The target is a bacterial PhoU domain-containing protein.

Target sequence: MKDINMNKRFHTALAKIKQQILLLGSKVEERVHLATSAIASCNAESATKVIKSDFEIDEFEVEIEEECLKALALYQPVAVDLRFLIAVIKINNDLERIGDQAVNIAQRVMTMSKETHGCNFFFDYSVMVKKPK

Starting binder sequence: AEEARMMEELFVLLRKFRRVIKELMAFAAAFAKSGNGNGNGSDDAADLFDDIIDAAKQLDKWDKRMKRLFRIEEDEEERREEREEIEE

Predicted structure:
């Protein structure tokens, strides 16, 4: 059922999906980095930014899954291409879970930032990332 | 050509995530030092420690799947990371 134009459209869809998963990875990396920074600063405002941004990650994860499902339905790929799309779906779910973990960390920081001793024993973060190069 | 560019973007992303994993594990080590003998810690600190460890494990698992998905030669990626670690 495939012709040359259908094959070109499939590879275009794969290229888009690859770009989307890399972009989602970048968004998730930024959120986890913000969460680690919130630990070091014990800053409720920074933690709030992480919590608000996770909704964006969830929406993007849904978009990537939709693109994968559309590609499966339209092109019915086999072998290596099928395995690729299935693996992307798994990796996409992993990224969403990692985003959720960043939110969990941020929520803990918010709770601890309200206590007298807060995140006091976490100040070693500045020693670890203080080196300029 | 376009595949090479995407692979470069992937290597940059993987390097950024490994840096984040190192940061998380450093915080976990700090928690272990202060939490084991410190009575002023709290259940919140222990829960944060668990969340940090879980995040690092999830990131490591994701890292391995990404390398497998893009068929990254593990020795090539390891060589790049070894060069960057030496600069530390």
């Amino acid at each position: 059922m495939k012709d040359i134009n259908m094959n070109k459209r499939f590879h275009t869809a794969l290229a888009k999906i690859k770009q989307q998963i890399l972009l989602l990875g970048s968004k998730v990396e930024e959120r986890v980095h913000l969460a680690t920074s919130a630990i070091a600063s014990c800053n409720a405002e920074s933690a709030t930014k992480v919590i608000k941004s996770d909704f964006e990650i969830d929406e993007f994860e849904v978009e990537i899954e939709e693109e994968c499902l559309k590609a499966l339905a339209l092109y019915q790929p086999v072998a290596v291409d099928l395995r690729f799309l299935i693996a992307v779906i798994k990796i996409n779910n992993d990224l969403e879970r990692i985003g959720d973990q960043a939110v969990n960390i941020a929520q803990r920081v918010m709770t601890m930032s309200k206590e007298t001793h807060g995140c006091n024993f976490f100040f070693d973060y500045s020693v670890m990332v203080k080196k300029p190069k | 050509a376009e595949e090479a560019r995407m692979m470069e973007e992937l290597f940059v992303l993987l390097r950024k995530f490994r840096r984040v994993i190192k940061e998380l594990m450093a915080f976990a080590a700090a928690f272990a030092k202060s939490g084991n003998g410190n009575g002023n810690g709290s259940d919140d600190a222990a829960d944060l420690f668990d969340d940090i460890i879980d995040a690092a494990k999830q990131l490591d698992k994701w890292d391995k799947r990404m390398k497998r998905l893009f068929r990254i030669e593990e020795d090539e990626e390891e060589r790049r990371e070894e060069r960057e670690e030496i600069e530390e």

All structures and binding effects described here are predicted by computation; none has been measured in a laboratory.

The first variant puts F17H and R65S into the binder, and it ranks about level with its parent, the best design so far, which is therefore kept. On the binder's first helix, Phe17 lies against the target's Gly25, Val28 and Glu29; histidine gives up Val28 but hydrogen-bonds to the backbone of Gly25. On the second helix, Ser65 still touches the target's Ile91 but loses the arginine's salt bridge to Asp94. Gains and losses may simply cancel.

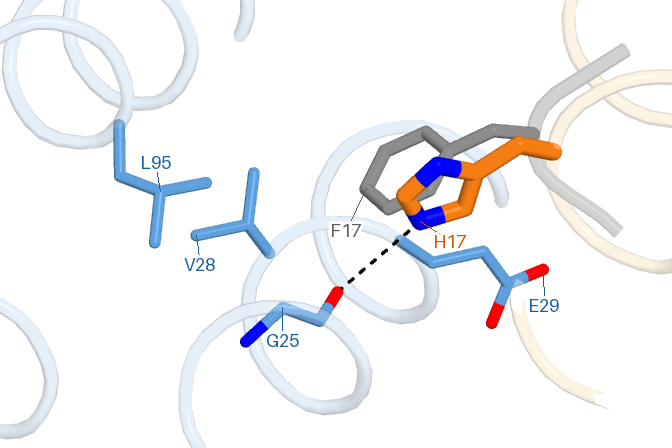
F17H beside target Gly25, Val28, Glu29 and Leu95, with the old side chain gray, the new one orange and the target's residues blue. The close-ups each come from a single predicted structure, whose polar contacts are dashed; a bond that most other predictions lack is treated as absent in the text.

L13D with K16D is predicted to impair binding severely, and the pair is dropped. In the parent, the binder's Leu13 rests on the target's Leu22 and Gly25, and its Lys16 on Glu29. The variant yields no reliable bound structure. Plausibly, one aspartate pushes a charge into a nonpolar contact while the other is repelled by Glu29.

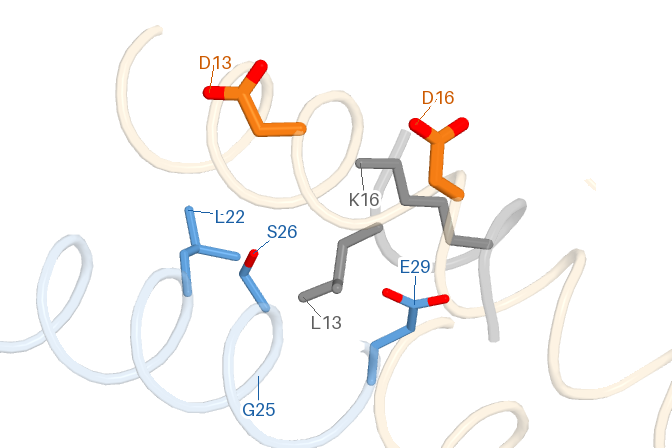
L13D and K16D laid onto the parent's pose, near target Leu22, Gly25, Ser26 and Glu29.

D54E makes no appreciable difference to the ranking and is not kept. The binder's Asp54, on the second helix, only grazes the target's Gln101. Glutamate, one carbon longer, packs against it, but this extra touch seems to be worth little.

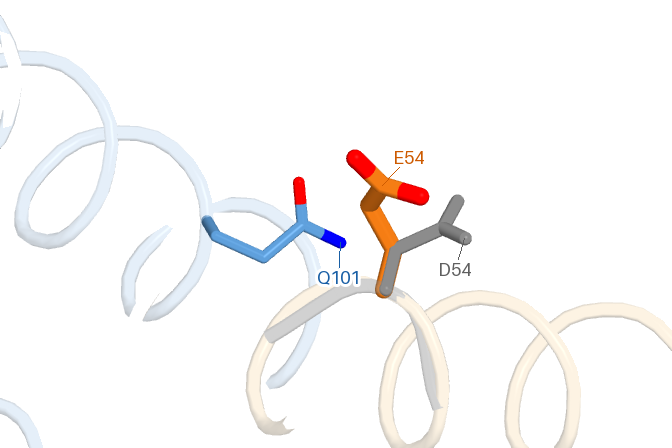
D54E and target Gln101.

With L10K and L48K, the design ranks far worse and is discarded. The binder's Leu10 covers the target's Leu22, while its Leu48 sits among Ile105, Arg108, Met112 and Phe122. No dependable pose emerges for the variant. Burying a lysine's charge is costly, particularly beside an arginine, so either mutation could be responsible.

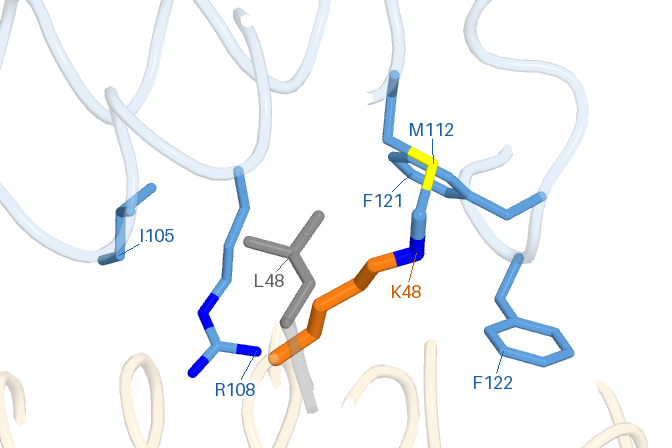
L48K with target Ile105, Arg108, Met112, Phe121 and Phe122.

D44N and Q58M together are predicted to improve binding, and this variant becomes the parent. Early in the binder's second helix, Asp44 touches the target's Met112 but sits close to the like charge of Glu115. Asparagine keeps the shape, sheds the charge and hydrogen-bonds to Glu115. Farther along, the binder's Gln58 packs against the target's Arg97, and the flexible, nonpolar methionine also reaches Ile98 and Gln101. Both changes make chemical sense, though their shares of the gain cannot be separated.

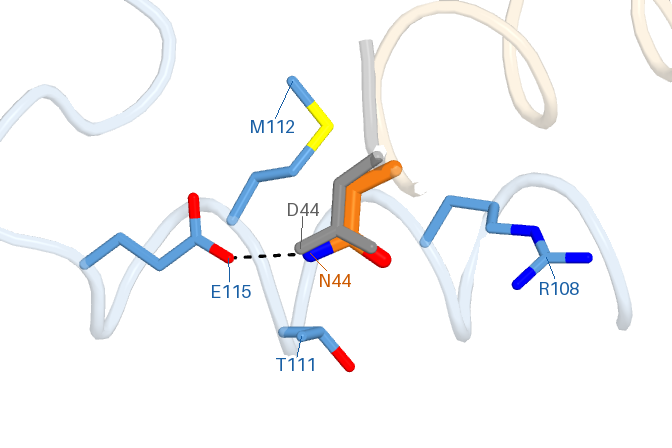
D44N among target Arg108, Thr111, Met112 and Glu115.

E73L ranks worse, so the glutamate stays. The binder's Glu73, late in the second helix, has no consistent partner in this parent, whereas leucine meets the target's Phe84. Far away, however, the binder's Glu23 loses its hydrogen bond to the target's Thr36, and its Leu24 loses contact with the same residue. The new contact may come at the price of a shift in how the whole binder sits.

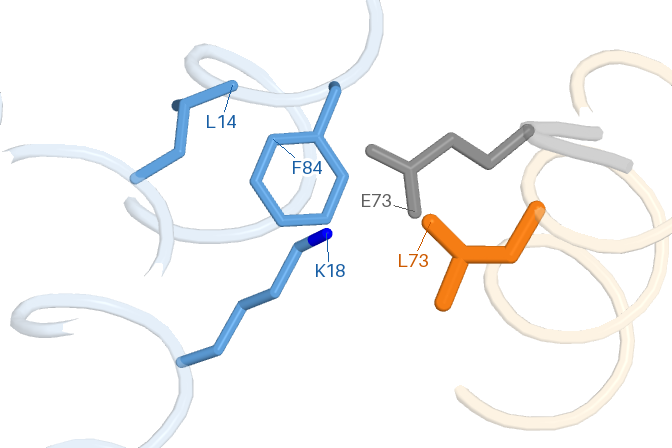
E73L near target Leu14, Lys18 and Phe84.

A30N is predicted to improve binding and is carried forward. Ala30, late in the binder's first helix, only brushes the target's Met128. Asparagine hydrogen-bonds to the backbone of the target's Phe122 and packs along Phe122, Phe123 and Asp124. Other binder residues join in: Phe27 meets the target's Phe123, Phe49 meets Phe122, and Phe31 forms a backbone-to-backbone hydrogen bond with Phe121. As the only mutation, Asn30 earns the credit, probably because its amide satisfies an exposed backbone group and holds this aromatic stretch against the binder.

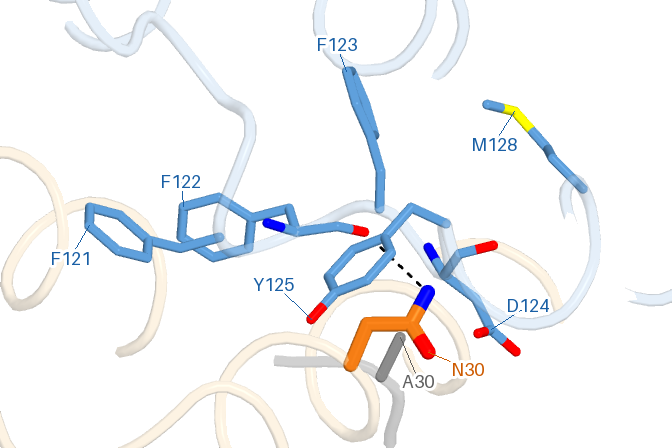
A30N alongside target Phe121, Phe122, Phe123, Asp124, Tyr125 and Met128.

On its own, L10W ranks far worse and is rejected. The binder's Leu10 touches the target's Leu22, and tryptophan spreads onto Lys18 and Ile21 as well. Yet the binder's Met6 comes off Leu22, and its Glu23 and Leu24 again let go of the target's Thr36. The large ring seems to pry the first helix out of place: more local contact need not mean a better fit.

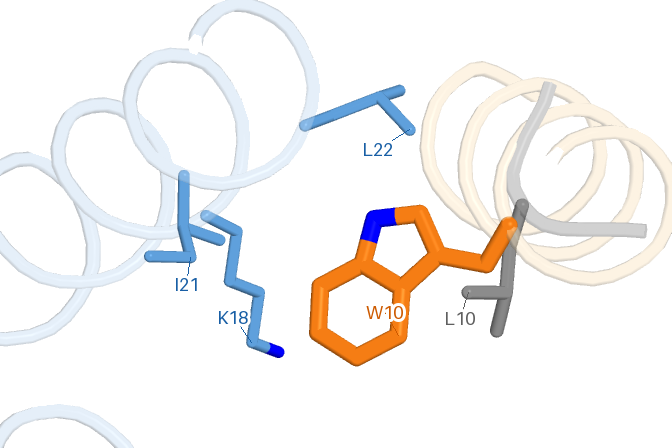
L10W against target Lys18, Ile21 and Leu22.

Combining F31A with F49Y is predicted to impair binding, and neither is retained. The binder's Ala31 still touches the target's Phe121 and Phe122, but the backbone hydrogen bond seen with Phe31 is gone. The binder's Phe49 rests on Phe122, whereas Tyr49 finds no lasting contact. The binder's Phe27 and Asn30 also lose the target's Phe123. Removing one ring and adding a hydroxyl to another appears to loosen the aromatic cluster.

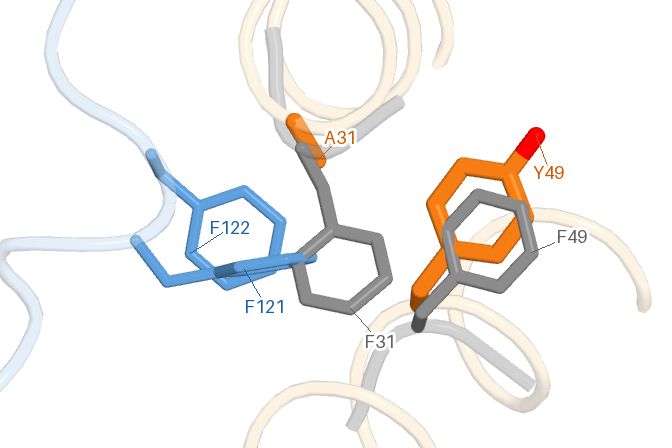
F31A and F49Y with target Phe121 and Phe122.

S34A plus D51Q leaves the ranking essentially unchanged, and the parent stands. The binder's Ser34 packs on the target's Phe121, which alanine scarcely reaches. At binder position 51, glutamine keeps a backbone hydrogen bond to the target's Gln101 and trades the aspartate's side-chain hydrogen bond for packing on Gln101 and Asn104. These look like modest exchanges.

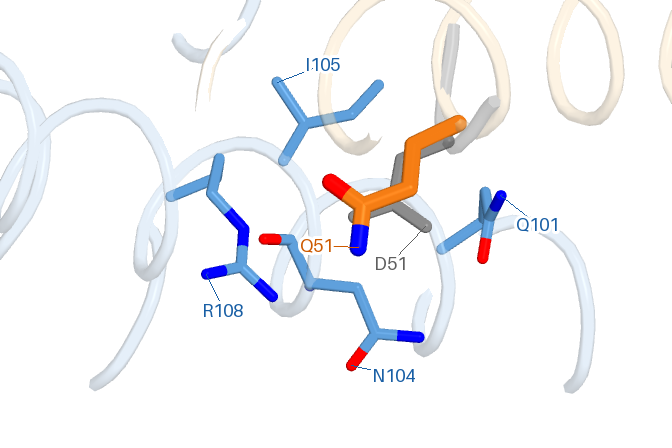
D51Q near target Gln101, Asn104, Ile105 and Arg108.

A variant carrying N38V and E76M ranks far worse and is set aside. In the binder's connecting loop, Asn38 touches the target's Phe121, and valine does not hold that contact. Near the end of the second helix, Met76 reaches the target's Val80, Asp81 and Phe84, where Glu76 had no stable partner. Meanwhile the binder's grip on the target's Thr36 and Phe123 slips. The binder may be tilting toward the new contacts, or valine may suit the glycine-rich loop poorly.

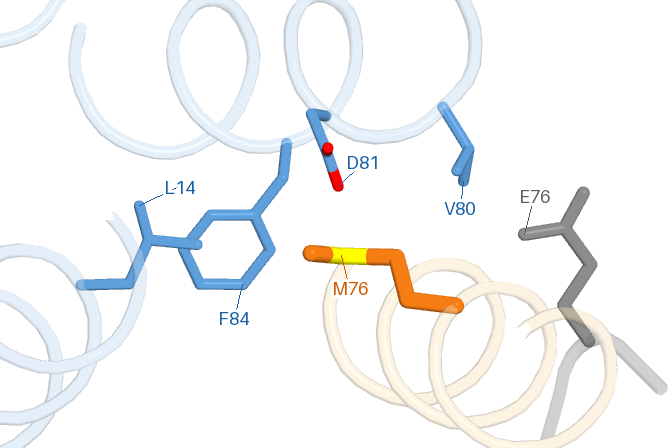
E76M with the parent laid onto the variant's pose, near target Leu14, Val80, Asp81 and Phe84.

F27Y and M66Y bring a steep fall in rank and go no further. The binder's Phe27 nestles among the target's Thr36, Ile39, Ala40, Phe122 and Phe123, and its Met66 lies on Ile91. The variant cannot be placed on the target with confidence. A hydroxyl may be unwelcome in the largely nonpolar site around position 27, or a rigid ring may not fit at 66.

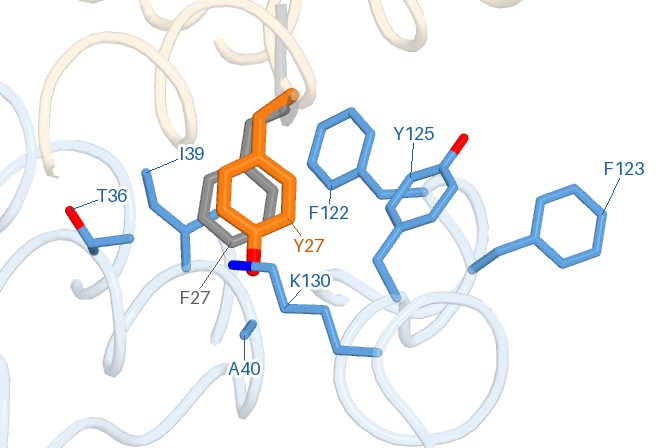
F27Y among target Thr36, Ile39, Ala40, Phe122, Phe123, Tyr125 and Lys130.

S34I with M66I is predicted to impair binding, so the parent is unchanged. Both binder positions keep their partners, the target's Phe121 for 34 and Ile91 for 66, and these contacts alone do not explain the result. The binder's Asn30 does lose its hydrogen bond to the target's Phe122 backbone, perhaps because a branched side chain one turn away crowds it.

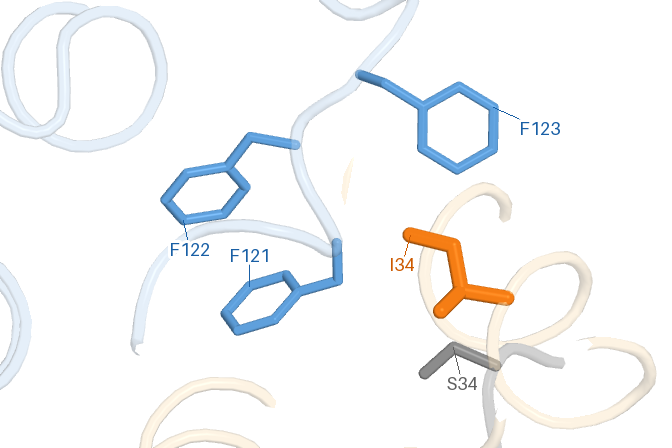
S34I beside target Phe121, Phe122 and Phe123.

F17W ranks about the same as the parent and is not adopted. Tryptophan keeps the phenylalanine's contacts with the target's Gly25, Val28 and Glu29 and extends to Leu95 and Ile98. The binder's Asn30, however, loses its hold on the target's Phe122, which may offset the gain. Together with the earlier histidine, this suggests that position 17 tolerates rings of different sizes.

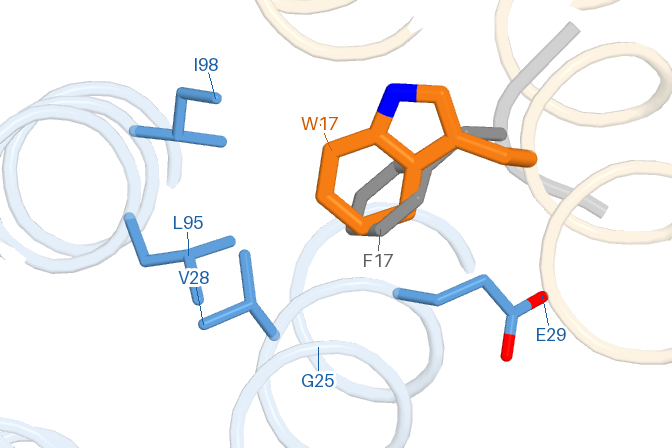
F17W with target Gly25, Val28, Glu29, Leu95 and Ile98.

Pairing G41I with W62L is predicted to improve binding, and the variant takes over as parent. Gly41, in the binder's loop, makes no regular contact, whereas isoleucine packs on the target's Phe121. On the second helix, the binder's Trp62 touches the target's Ile91, Leu95 and Ile98; leucine keeps the latter two. The binder's Phe70 also gains the target's Leu22. Covering Phe121 may help, and a smaller residue at 62 may let the helix settle, but neither mutation is tested alone.

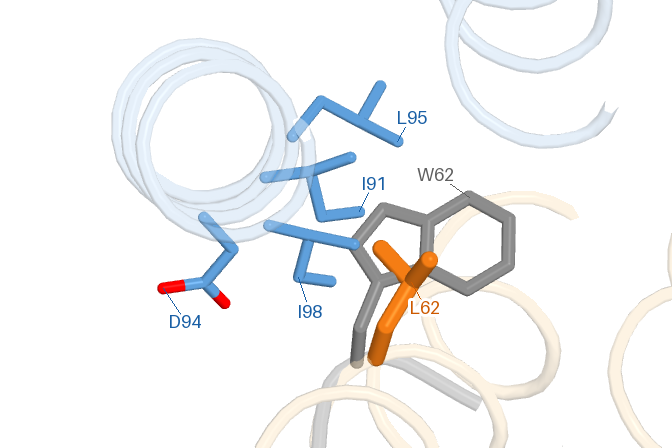
W62L facing target Ile91, Asp94, Leu95 and Ile98.

I41L and I72A rank worse together and are dropped. Leucine at binder position 41 fails to keep the isoleucine's contact with the target's Phe121, and Ala72 loses the faint touch of Ile72 on the target's Val80. The binder's contacts from Glu23 and Leu24 to the target's Thr36, and from Phe27 to Phe122, also go. Side-chain shape may matter at 41, though the alanine could contribute.

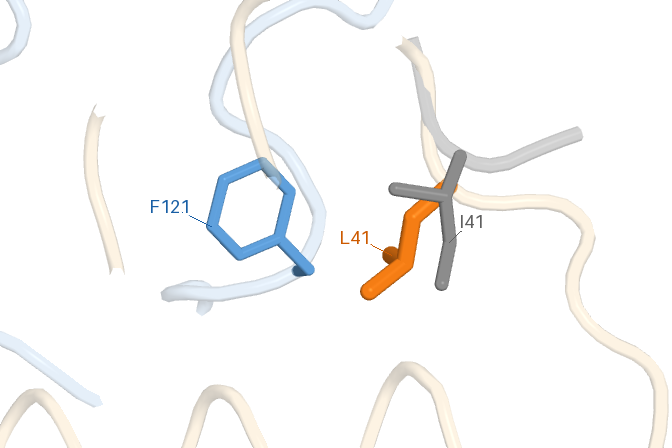
I41L and target Phe121.

The combination of A45T and E73D is predicted to impair binding and is not kept. The binder's Ala45 skims the target's Met112, Phe121 and Phe122, while threonine packs on Phe121. In this parent, the binder's Glu73 forms a salt bridge with the target's Lys18, which the shorter aspartate does not maintain. The hydrogen bond to the target's Thr36 disappears too. Lost reach at 73 and crowding at 45 are both plausible causes.

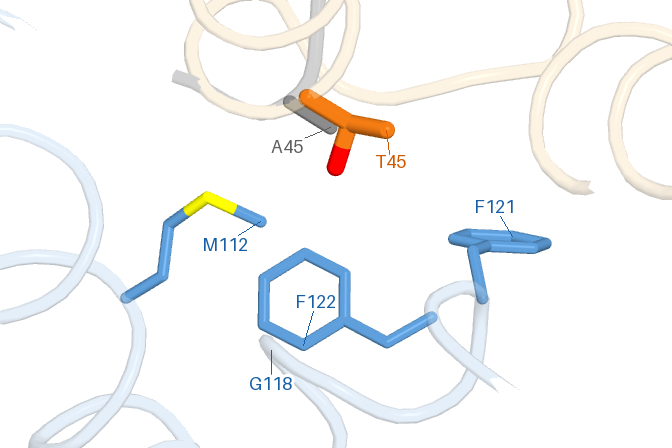
A45T near target Met112, Gly118, Phe121 and Phe122.

K16R with I72E ranks worse, leaving the parent in place. The binder's Lys16 packs on the target's Glu29, and arginine adds salt bridges to Glu29 and Glu30. At binder position 72, glutamate loses the slight contact with the target's Val80, and the nearby binder residue Leu69 comes off Val88. Exposed salt bridges often yield little, and here they may be outweighed by disturbed nonpolar packing.

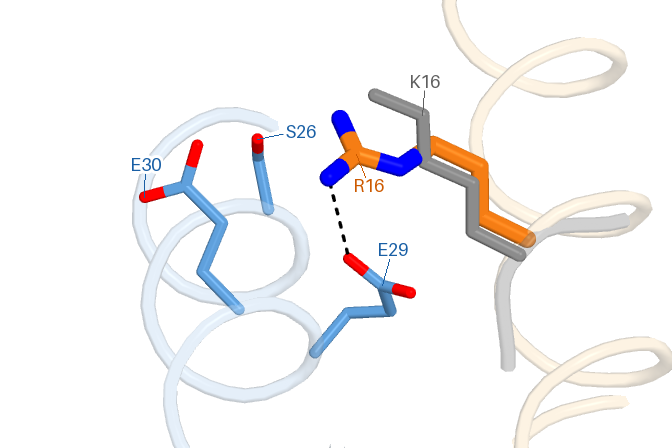
K16R with target Ser26, Glu29 and Glu30.

D47I and D54T produce no clear change in rank and are not carried forward. The binder's Ile47 still packs on the target's Arg108 but cannot form the aspartate's salt bridge, and the binder's Asp51 loses its bridge to Arg108 as well. Thr54 packs on the target's Gln101, which Asp54 hardly reaches. These salt bridges appear dispensable, or else packing makes up for them.

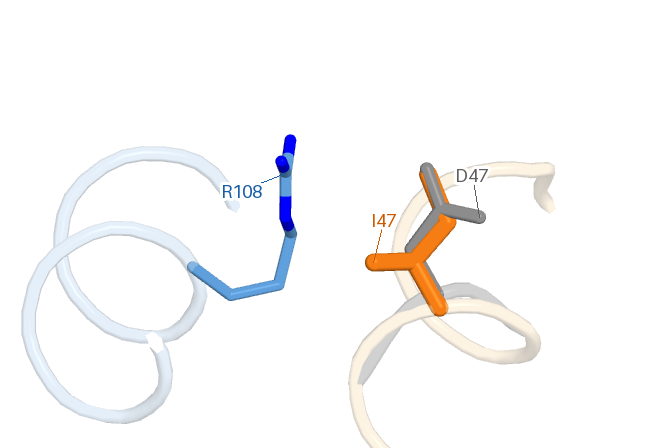
D47I and target Arg108.

The best design overall carries A30N, G41I, D44N, Q58M and W62L. It ranks far better than the starting binder, and its interface is predicted with confidence.

Final binder sequence: AEEARMMEELFVLLRKFRRVIKELMAFAANFAKSGNGNGNISDNAADLFDDIIDAAKMLDKLDKRMKRLFRIEEDEEERREEREEIEE

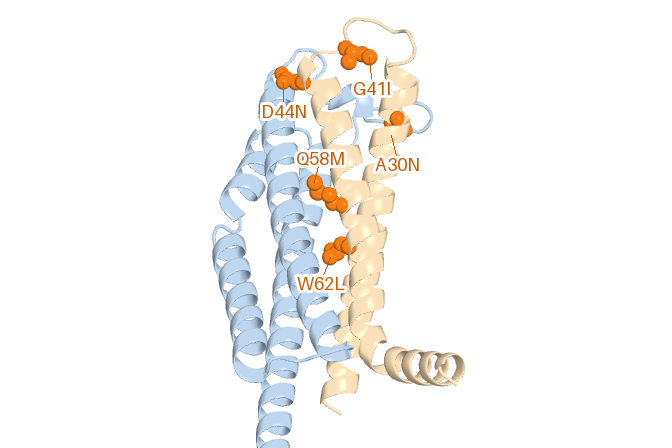
The whole final complex, with the target pale blue, the binder pale orange and the side chains that differ from the start as orange spheres.

Against this target, the predictions favor two helices with closely fitted nonpolar faces. On the binder's first helix, Leu10 suits the target's Leu22, Leu13 lies over Gly25, and Phe27 covers Thr36, Ile39 and Ala40. On the second, the binder's Leu48 fills the patch around the target's Ile105 and Met112, while Met58, Leu59, Leu62, Met66 and Leu69 run along the target's Ile98, Leu95, Ile91, Val88 and Phe84.

The target's stretch around Phe121 and Phe122 appears to want both nonpolar cover and backbone hydrogen bonds. The binder's Phe31, Ile41 and Phe49 provide the cover, and Asn30, the one gain traced to a single mutation, bonds to the backbone. The favored design also has a neutral amide at 44 facing the target's Glu115, a small residue at 34, and a glutamate at 73 long enough to reach the target's Lys18. Binder positions 17, 47, 51 and 54 seem more forgiving.

The predictions argue against charges at the binder's packed leucines, a bulky ring at 10, and tyrosine at 27 or 66, although the charges and tyrosines are tested only in pairs. They also give no reward to variants with new nonpolar contacts from 73 or 76 to the target's Phe84. Lower-ranked variants often lose the binder's Glu23 and Leu24 contacts with the target's Thr36, a possible sign of a shifted pose, so a new contact is best judged by what happens across the rest of the interface.